# Side-chain swaps in a minibinder against HyCI

The target is hydrogenase 3 maturation endopeptidase HyCI, from a candidate division WOR-3 bacterium.

Target sequence: MLREGRETAEGETGKLSGSTVVIGVGNRLRGDDAVGCSVIDALKGKVAALLFDAESAPENFIEPAVETKPTRILFIDACDFGGKPGEFKLFGREEIGRLALGLVSTHTLPLTLTAELLEQRTGAEVWLLGVQPARLEFGAQMSRQVAKALPAIVEFVRDWLSAAPPDNAGSQL

Starting binder sequence: MSRRRREKEREIKRRLKELLKSLLAYAEEQGGEAFEEAENSGDNEIEALEKAGEAVGKRFKKLFDLLAEWARGELKKIQ

Backbone model:
């Protein structure tokens, strides 16, 4: 069978049987809020997943994502979960639903609503990789802490895309 | 059985209210940011207000319609 192509992560985007979608959320002009977009940039051409750079409007990618008939969806966004800057944590679907109530995210409502609708329409597993920001002001560059963490964040996403869904071992350090 | 359905419906309504509150807070934040951005680009205050109102209105309408779609889908599941 020529359809076992997820093992090829370099050179070409591999075969996307039972596709996984990664949606980067953020604002490139607001310091560490660029991290979701930056992870998408780093993954282009290197993984067997569909990549969407949604910037600040993930709701605009509901229809494109549904059309790929995904089995897994990963959002990547800056998220204040009380960690150290550059720390990242993987949240499951139930936790995403609670984030609108308990976590400060720069895009909490658009992300949460998009995640809910995507699950509703596709039945896919929905996950969020939240990256703890140090700074978010307009015009700021990405902080040293988040920039330093970016390679580890990218490697975590690549590993996650290659494996069965992790149980709860998504925290870095 | 009807008690169990009423409990599920109450949970959906509670969540809808939470999401609506978040949507309204987000709209307030986005309106302020859009106005500030237009002022910083050299627009006078009236032009900035008009741009902020259009940007917030268009996106808010879409987000509100999506929230309604979500709620309709959840209520359909318990029928």

Nothing here rests on a binding measurement: every structure and every outcome is a computed prediction.

Step 1. The swap is R59→H, in the binder's second helix, and predicted affinity comes out lower than that of the starting design. The arginine forms a salt bridge with target E59, hydrogen-bonds to the backbone of target S56 and rests against target A57. Histidine manages only a hydrogen bond to target E59. Being shorter and mostly uncharged, it probably cannot serve both the acid and the backbone beside it. New contacts elsewhere, with target R30 and F138, do not compensate, and the binder keeps R59.

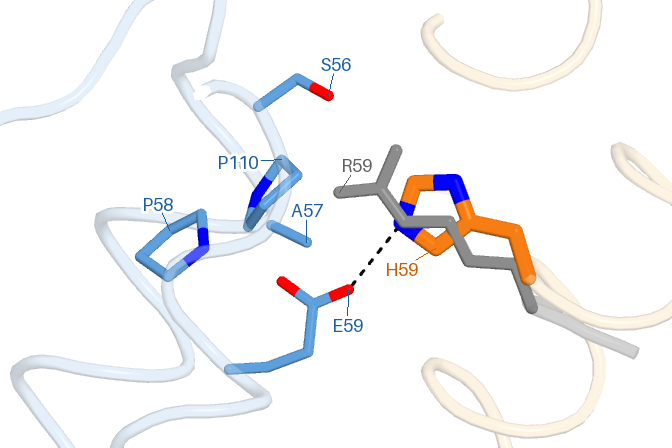
Binder R59→H beside target S56, A57 and E59, with the old side chain in gray, the new one in orange and target residues in blue. In every panel, a dashed line is a polar contact in that particular model; the discussion ignores those that don't recur across predictions.

Step 2. With L19→Y, in the binder's first helix, the modelled grip is about as tight as before. The leucine only grazes target L109 and T112, whereas tyrosine settles against both and hydrogen-bonds to target E116. Meanwhile, binder W70 gains contact with target L113, and binder R15 comes near the like charge of target R93. Gains and costs may cancel, so a fuller interface need not be a better one. The swap is not kept.

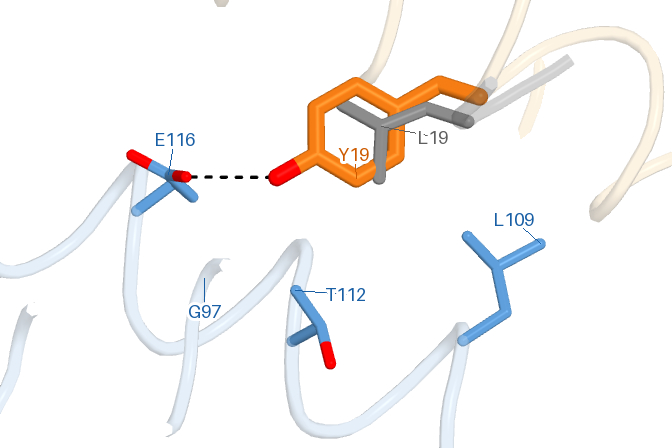
Binder L19→Y with target G97, L109, T112 and E116.

Step 3. For L66→F, in the binder's second helix, the prediction is a decline in affinity from the best design so far. Both side chains lie against target E59, I62, L113 and L117, a largely hydrophobic patch. The ring finds no new partner, and binder K62 stops packing against target E59. This suggests that leucine already fills the space and that a larger, flatter group disturbs its neighbours. L66 stays.

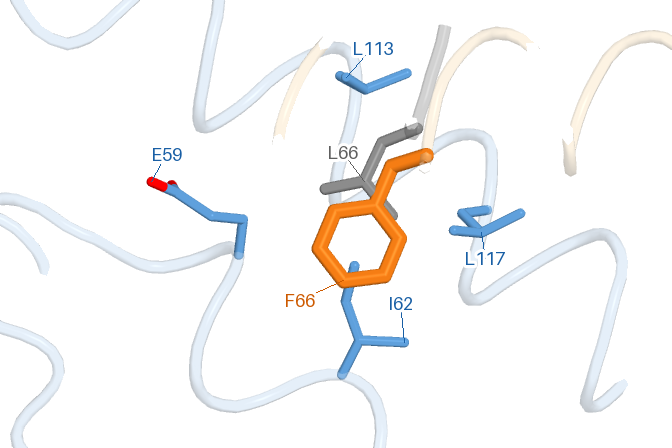
Binder L66→F among target E59, I62, L113 and L117.

Step 4. L23→W, in the binder's first helix, leaves the predicted hold on the target looser. The leucine sits against target L109, but tryptophan finds no lasting contact with the target, and binder S22 loses touch with L109 as well. Although binder L63 picks up target P110, the likely reading is that the indole is too bulky to take leucine's place. L23 is retained.

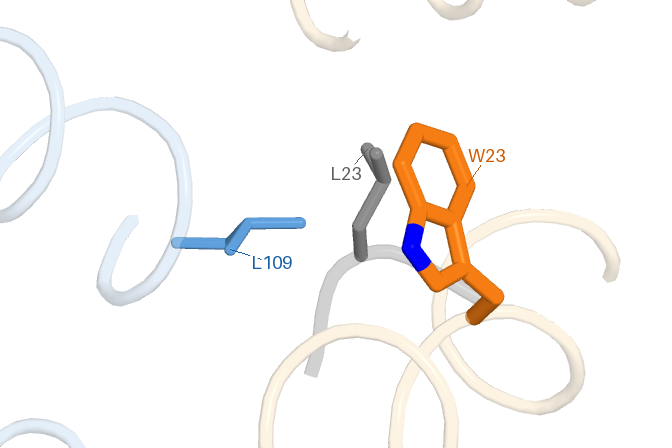
Binder L23→W with target L109.

Step 5. Next comes Y26→W, a turn further along the same helix, and all told this variant is predicted to bind more strongly. Tyrosine and tryptophan both lie on target P110, and proline rings are good partners for aromatic faces. Binder L63 now touches P110 too, while binder R15 comes close to target R93. Since position 26 keeps the same partner, the benefit plausibly comes from the broader ring covering it better. This variant becomes the best design so far.

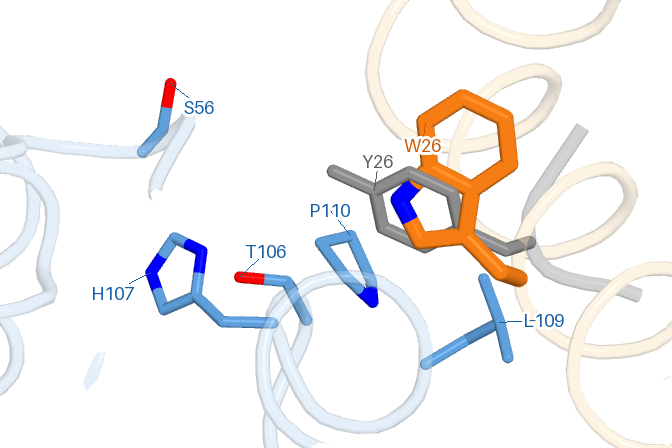
Binder Y26→W with target T106, H107, L109 and P110.

Step 6. With S22→A, in the binder's first helix, computed affinity is higher than that of the best design so far. Alanine touches target L109 just as serine does, so the contacts alone do not explain the gain. Chemistry offers two possibilities: alanine removes a polar hydroxyl from beside a hydrophobic side chain, and it favors a helix more than serine does. A22 is carried forward with W26.

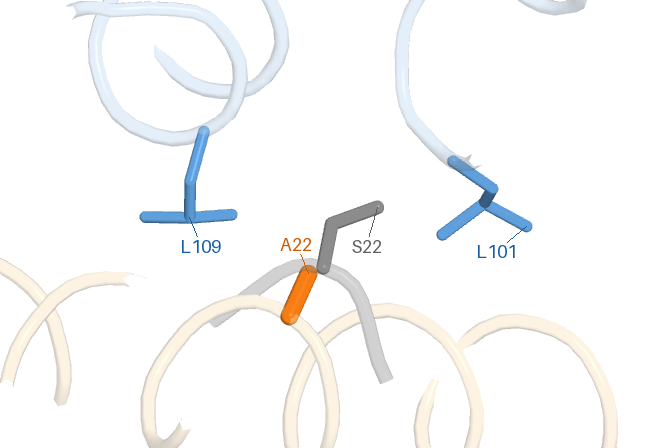
Binder S22→A with target L101 and L109.

Step 7. L19→Y returns, paired with W70→L in the binder's second helix, and the predicted grip is looser than before. Y19 lies against target L109, T112, L113 and E116, and hydrogen-bonds to E116. At position 70, leucine keeps tryptophan's contact with target E116 but gives up target L117 and the backbone hydrogen bond to target Q120. Binder E74 also loses Q120, and binder L66 loses target E59 and L113. As Y19 makes little difference in step 2, suspicion falls on L70, though a paired swap cannot settle the matter. Neither is kept.

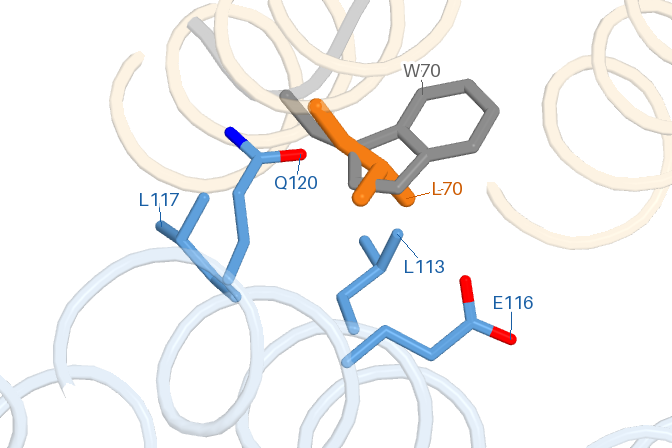
Binder W70→L with target L113, E116, L117 and Q120.

Step 8. For K61→P and R72→E together, both in the binder's second helix, the prediction is an improvement in affinity. Neither position has a stable contact with the target, before or after. The visible change is on the first helix, where binder E18 moves from target L101 to L99, and binder L19 and A22 join it there. Proline can bend a helix, and reversing a charge alters the surface electrostatics, so either might adjust how the binder sits. That is conjecture, and neither swap can be credited alone. Both enter the best design so far.

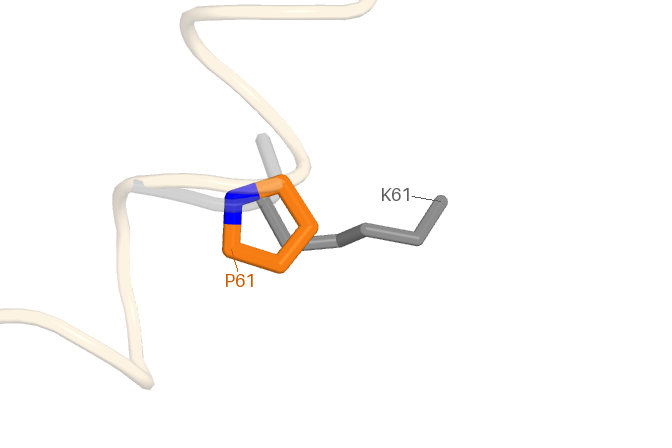
Binder K61→P, with no target residue near enough to be drawn.

Step 9. E28→A and N40→F are made together in the binder's first helix, and the variant is expected to bind far more weakly. Neither original residue holds a steady contact with the target. The variant cannot be placed on the target with confidence, so there are no new contacts to interpret, and this step cannot divide the blame. Both swaps are dropped.

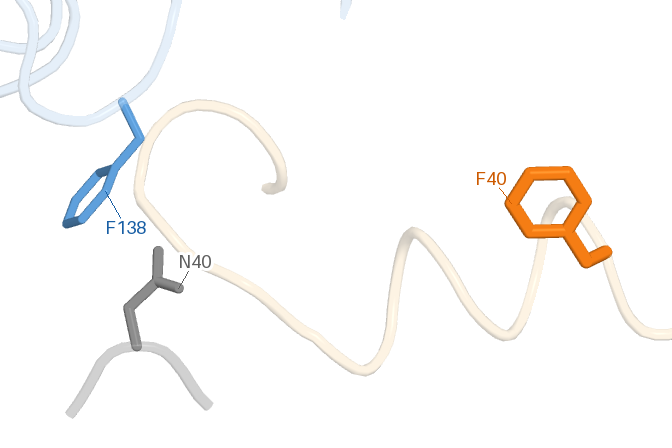
Binder N40→F near target F138, with the double variant laid onto the earlier design's pose.

Step 10. On its own, N40→F leaves the binder's predicted hold far looser than that of the best design so far. Again no reliable binding arrangement emerges, so this swap is enough to do the damage without E28→A. In the earlier arrangement, binder position 40 lies near target F138 without steadily touching it. A large ring might crowd that loop or upset the binder's own fold, but no contacts are available to decide. N40 stays.

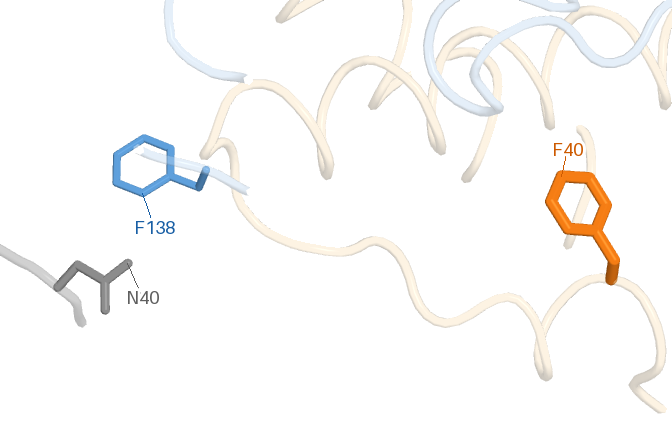
Binder N40→F near target F138, with the single variant laid onto the earlier design's pose.

Step 11. The E45→G variant, altered in the binder's second helix, has lower predicted affinity than the best design so far. Neither glutamate nor glycine engages the target here, yet binder E18 and L19 lose target L99, and binder W26 loses a contact it now has with target T106. Glycine makes a helix more flexible, so the effect may travel through the scaffold that positions those residues. E45 is retained.

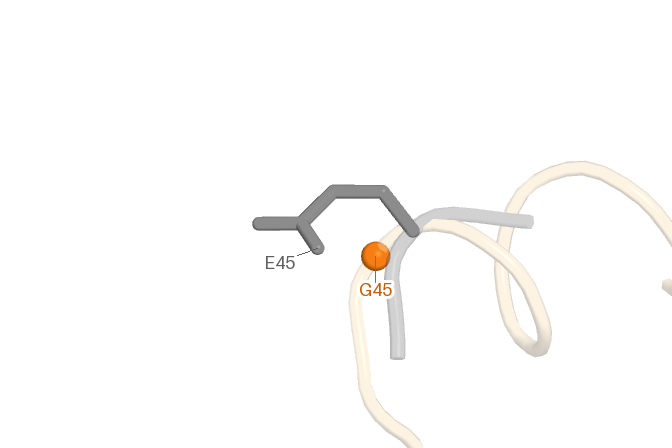
Binder E45→G, with no target residue within drawing distance.

Step 12. With W70→L alone, the modelled grip is looser than before. In the best design so far, binder W70 covers target L113 and L117, hydrogen-bonds to target E116 and makes a backbone hydrogen bond to target Q120. Leucine still touches L113, E116 and L117 but makes neither bond, and binder E18, L19 and A22 all leave target L99. Tryptophan seems to suit this spot because it combines a broad hydrophobic face with a hydrogen-bond donor. The result supports the suspicion in step 7, and W70 stays.

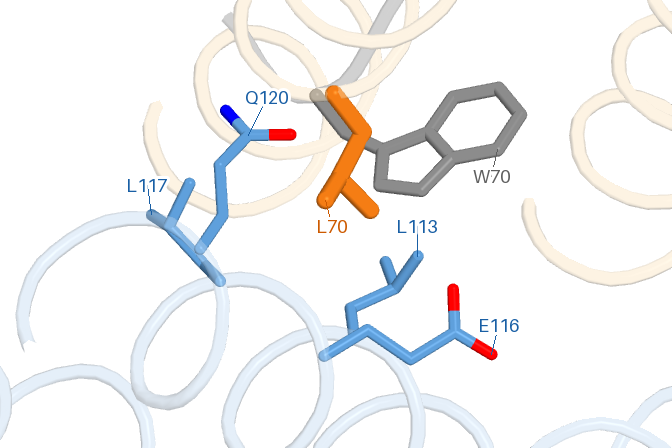
The single binder swap W70→L beside target L113, E116, L117 and Q120.

Step 13. For L23→M with E33→Q, both in the binder's first helix, computed affinity declines. Methionine keeps leucine's contact with target L109. Glutamine stays against target R30 but, having no charge, loses glutamate's salt bridge to it, and it no longer touches target T106. Binder E18 and L19 also part from target L99. The missing salt bridge is a tempting explanation, although the more flexible methionine may contribute. Neither swap is carried forward.

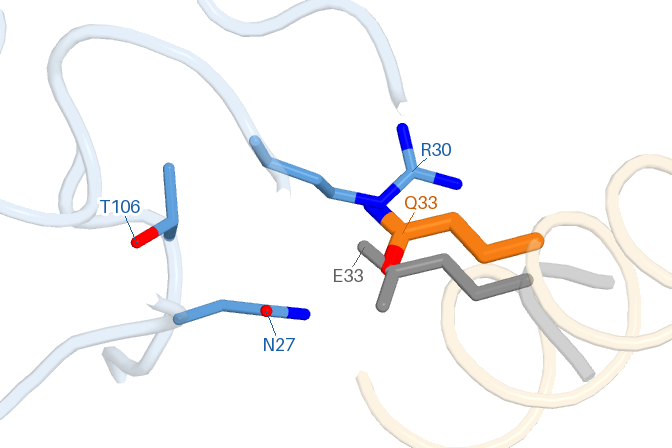
Binder E33→Q with target N27, R30 and T106.

Step 14. L63→M, in the binder's second helix, leaves the predicted hold far looser. Leucine nestles against target E59, L109 and P110, and methionine keeps these and adds target L113. Elsewhere, binder W26 gains target L109, but binder R15 loses its hydrogen bond to the backbone of target G97, and binder E18 and L19 lose target L99. These changes do not explain so large a drop. Perhaps leucine's branched shape seats the middle of the interface in a way that an unbranched chain cannot. L63 remains.

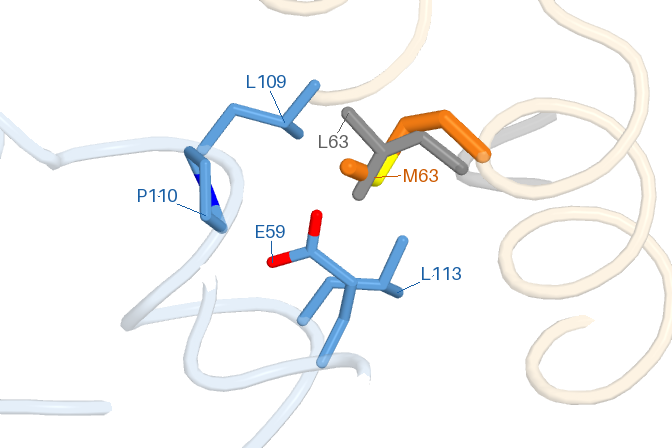
Binder L63→M among target E59, L109, P110 and L113.

Step 15. E9→R, in the binder's first helix, is combined with W70→L, and all told the variant is predicted to bind more weakly. Position 9 has no settled target partner with either charge. L70 touches only target E116, without tryptophan's hydrogen bonds or its contacts with target L113 and L117. Binder R15 loses target G97, and binder E18 and L19 lose target L99. The decline resembles that with W70→L alone, so R9 offers no evident rescue. Both swaps are set aside.

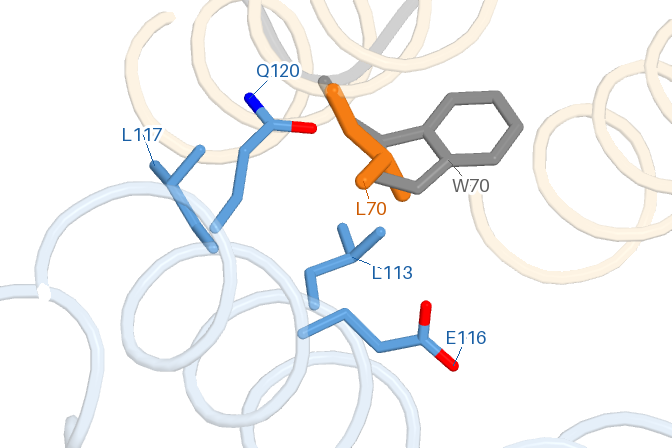
Binder W70→L, in the variant also carrying E9→R, with target L113, E116, L117 and Q120.

Step 16. With K62→E, in the binder's second helix, expected affinity is lower than that of the best design so far. The lysine lies along target E59 and hydrogen-bonds to target N60. Glutamate loses both interactions and puts a negative charge near that of target E59, which makes repulsion a likely cause. The links from binder R15 to target G97, and from binder E18 and L19 to target L99, also go. Those vanish after several unrelated swaps, so they may reflect a general shift in seating. K62 stays.

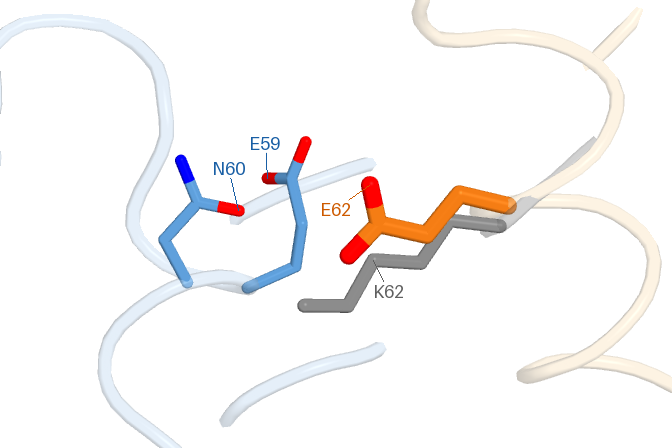
Binder K62→E with target E59 and N60.

The best design overall is the one from step 8. It carries S22→A, Y26→W, K61→P and R72→E, its interface is modelled with confidence, and it is predicted to bind far better than the starting design.

Final binder sequence: MSRRRREKEREIKRRLKELLKALLAWAEEQGGEAFEEAENSGDNEIEALEKAGEAVGKRFPKLFDLLAEWAEGELKKIQ

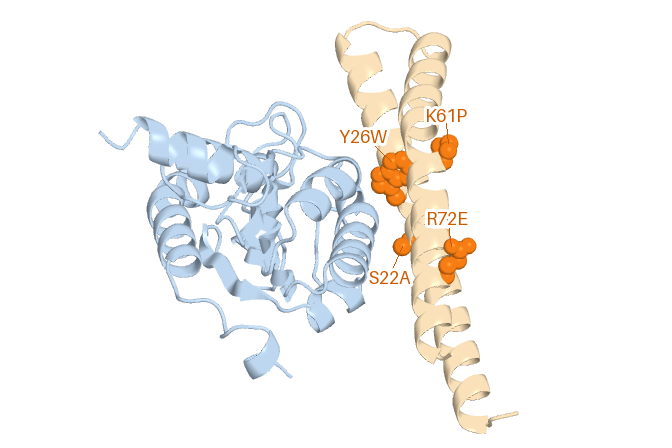
The whole final complex, with the target in pale blue, the binder in pale orange and the side chains that differ from the start as orange spheres.

What does this target want from a binder? The predictions favor closely fitted hydrophobic side chains over target I62, L109, P110, L113 and L117. That means leucines at binder positions 23, 63 and 66, alongside the untested L67, and a small alanine at 22, which touches target L99 and L109. They also favor a tryptophan at each end of this patch. In the final model, binder W26 covers target P110 and hydrogen-bonds to the backbone of target T106, while binder W70 covers target L113 and L117 and bonds to target E116.

Around that core, the predictions favor complementary charges: binder R59 and K62 by target E59 and N60, and probably binder E33 by target R30. Binder R15 and E69 form modelled salt bridges with target E116 and R121 respectively, though no swap tests them. Away from the interface, binder P61 and E72 are supported only as a pair.

The same predictions argue against larger rings at binder positions 23 and 66, histidine at 59, an acid at 62, leucine at 70 and glycine at 45. They argue most strongly against methionine at 63 and phenylalanine at 40, so even a conservative swap, or one outside the contact surface, deserves checking.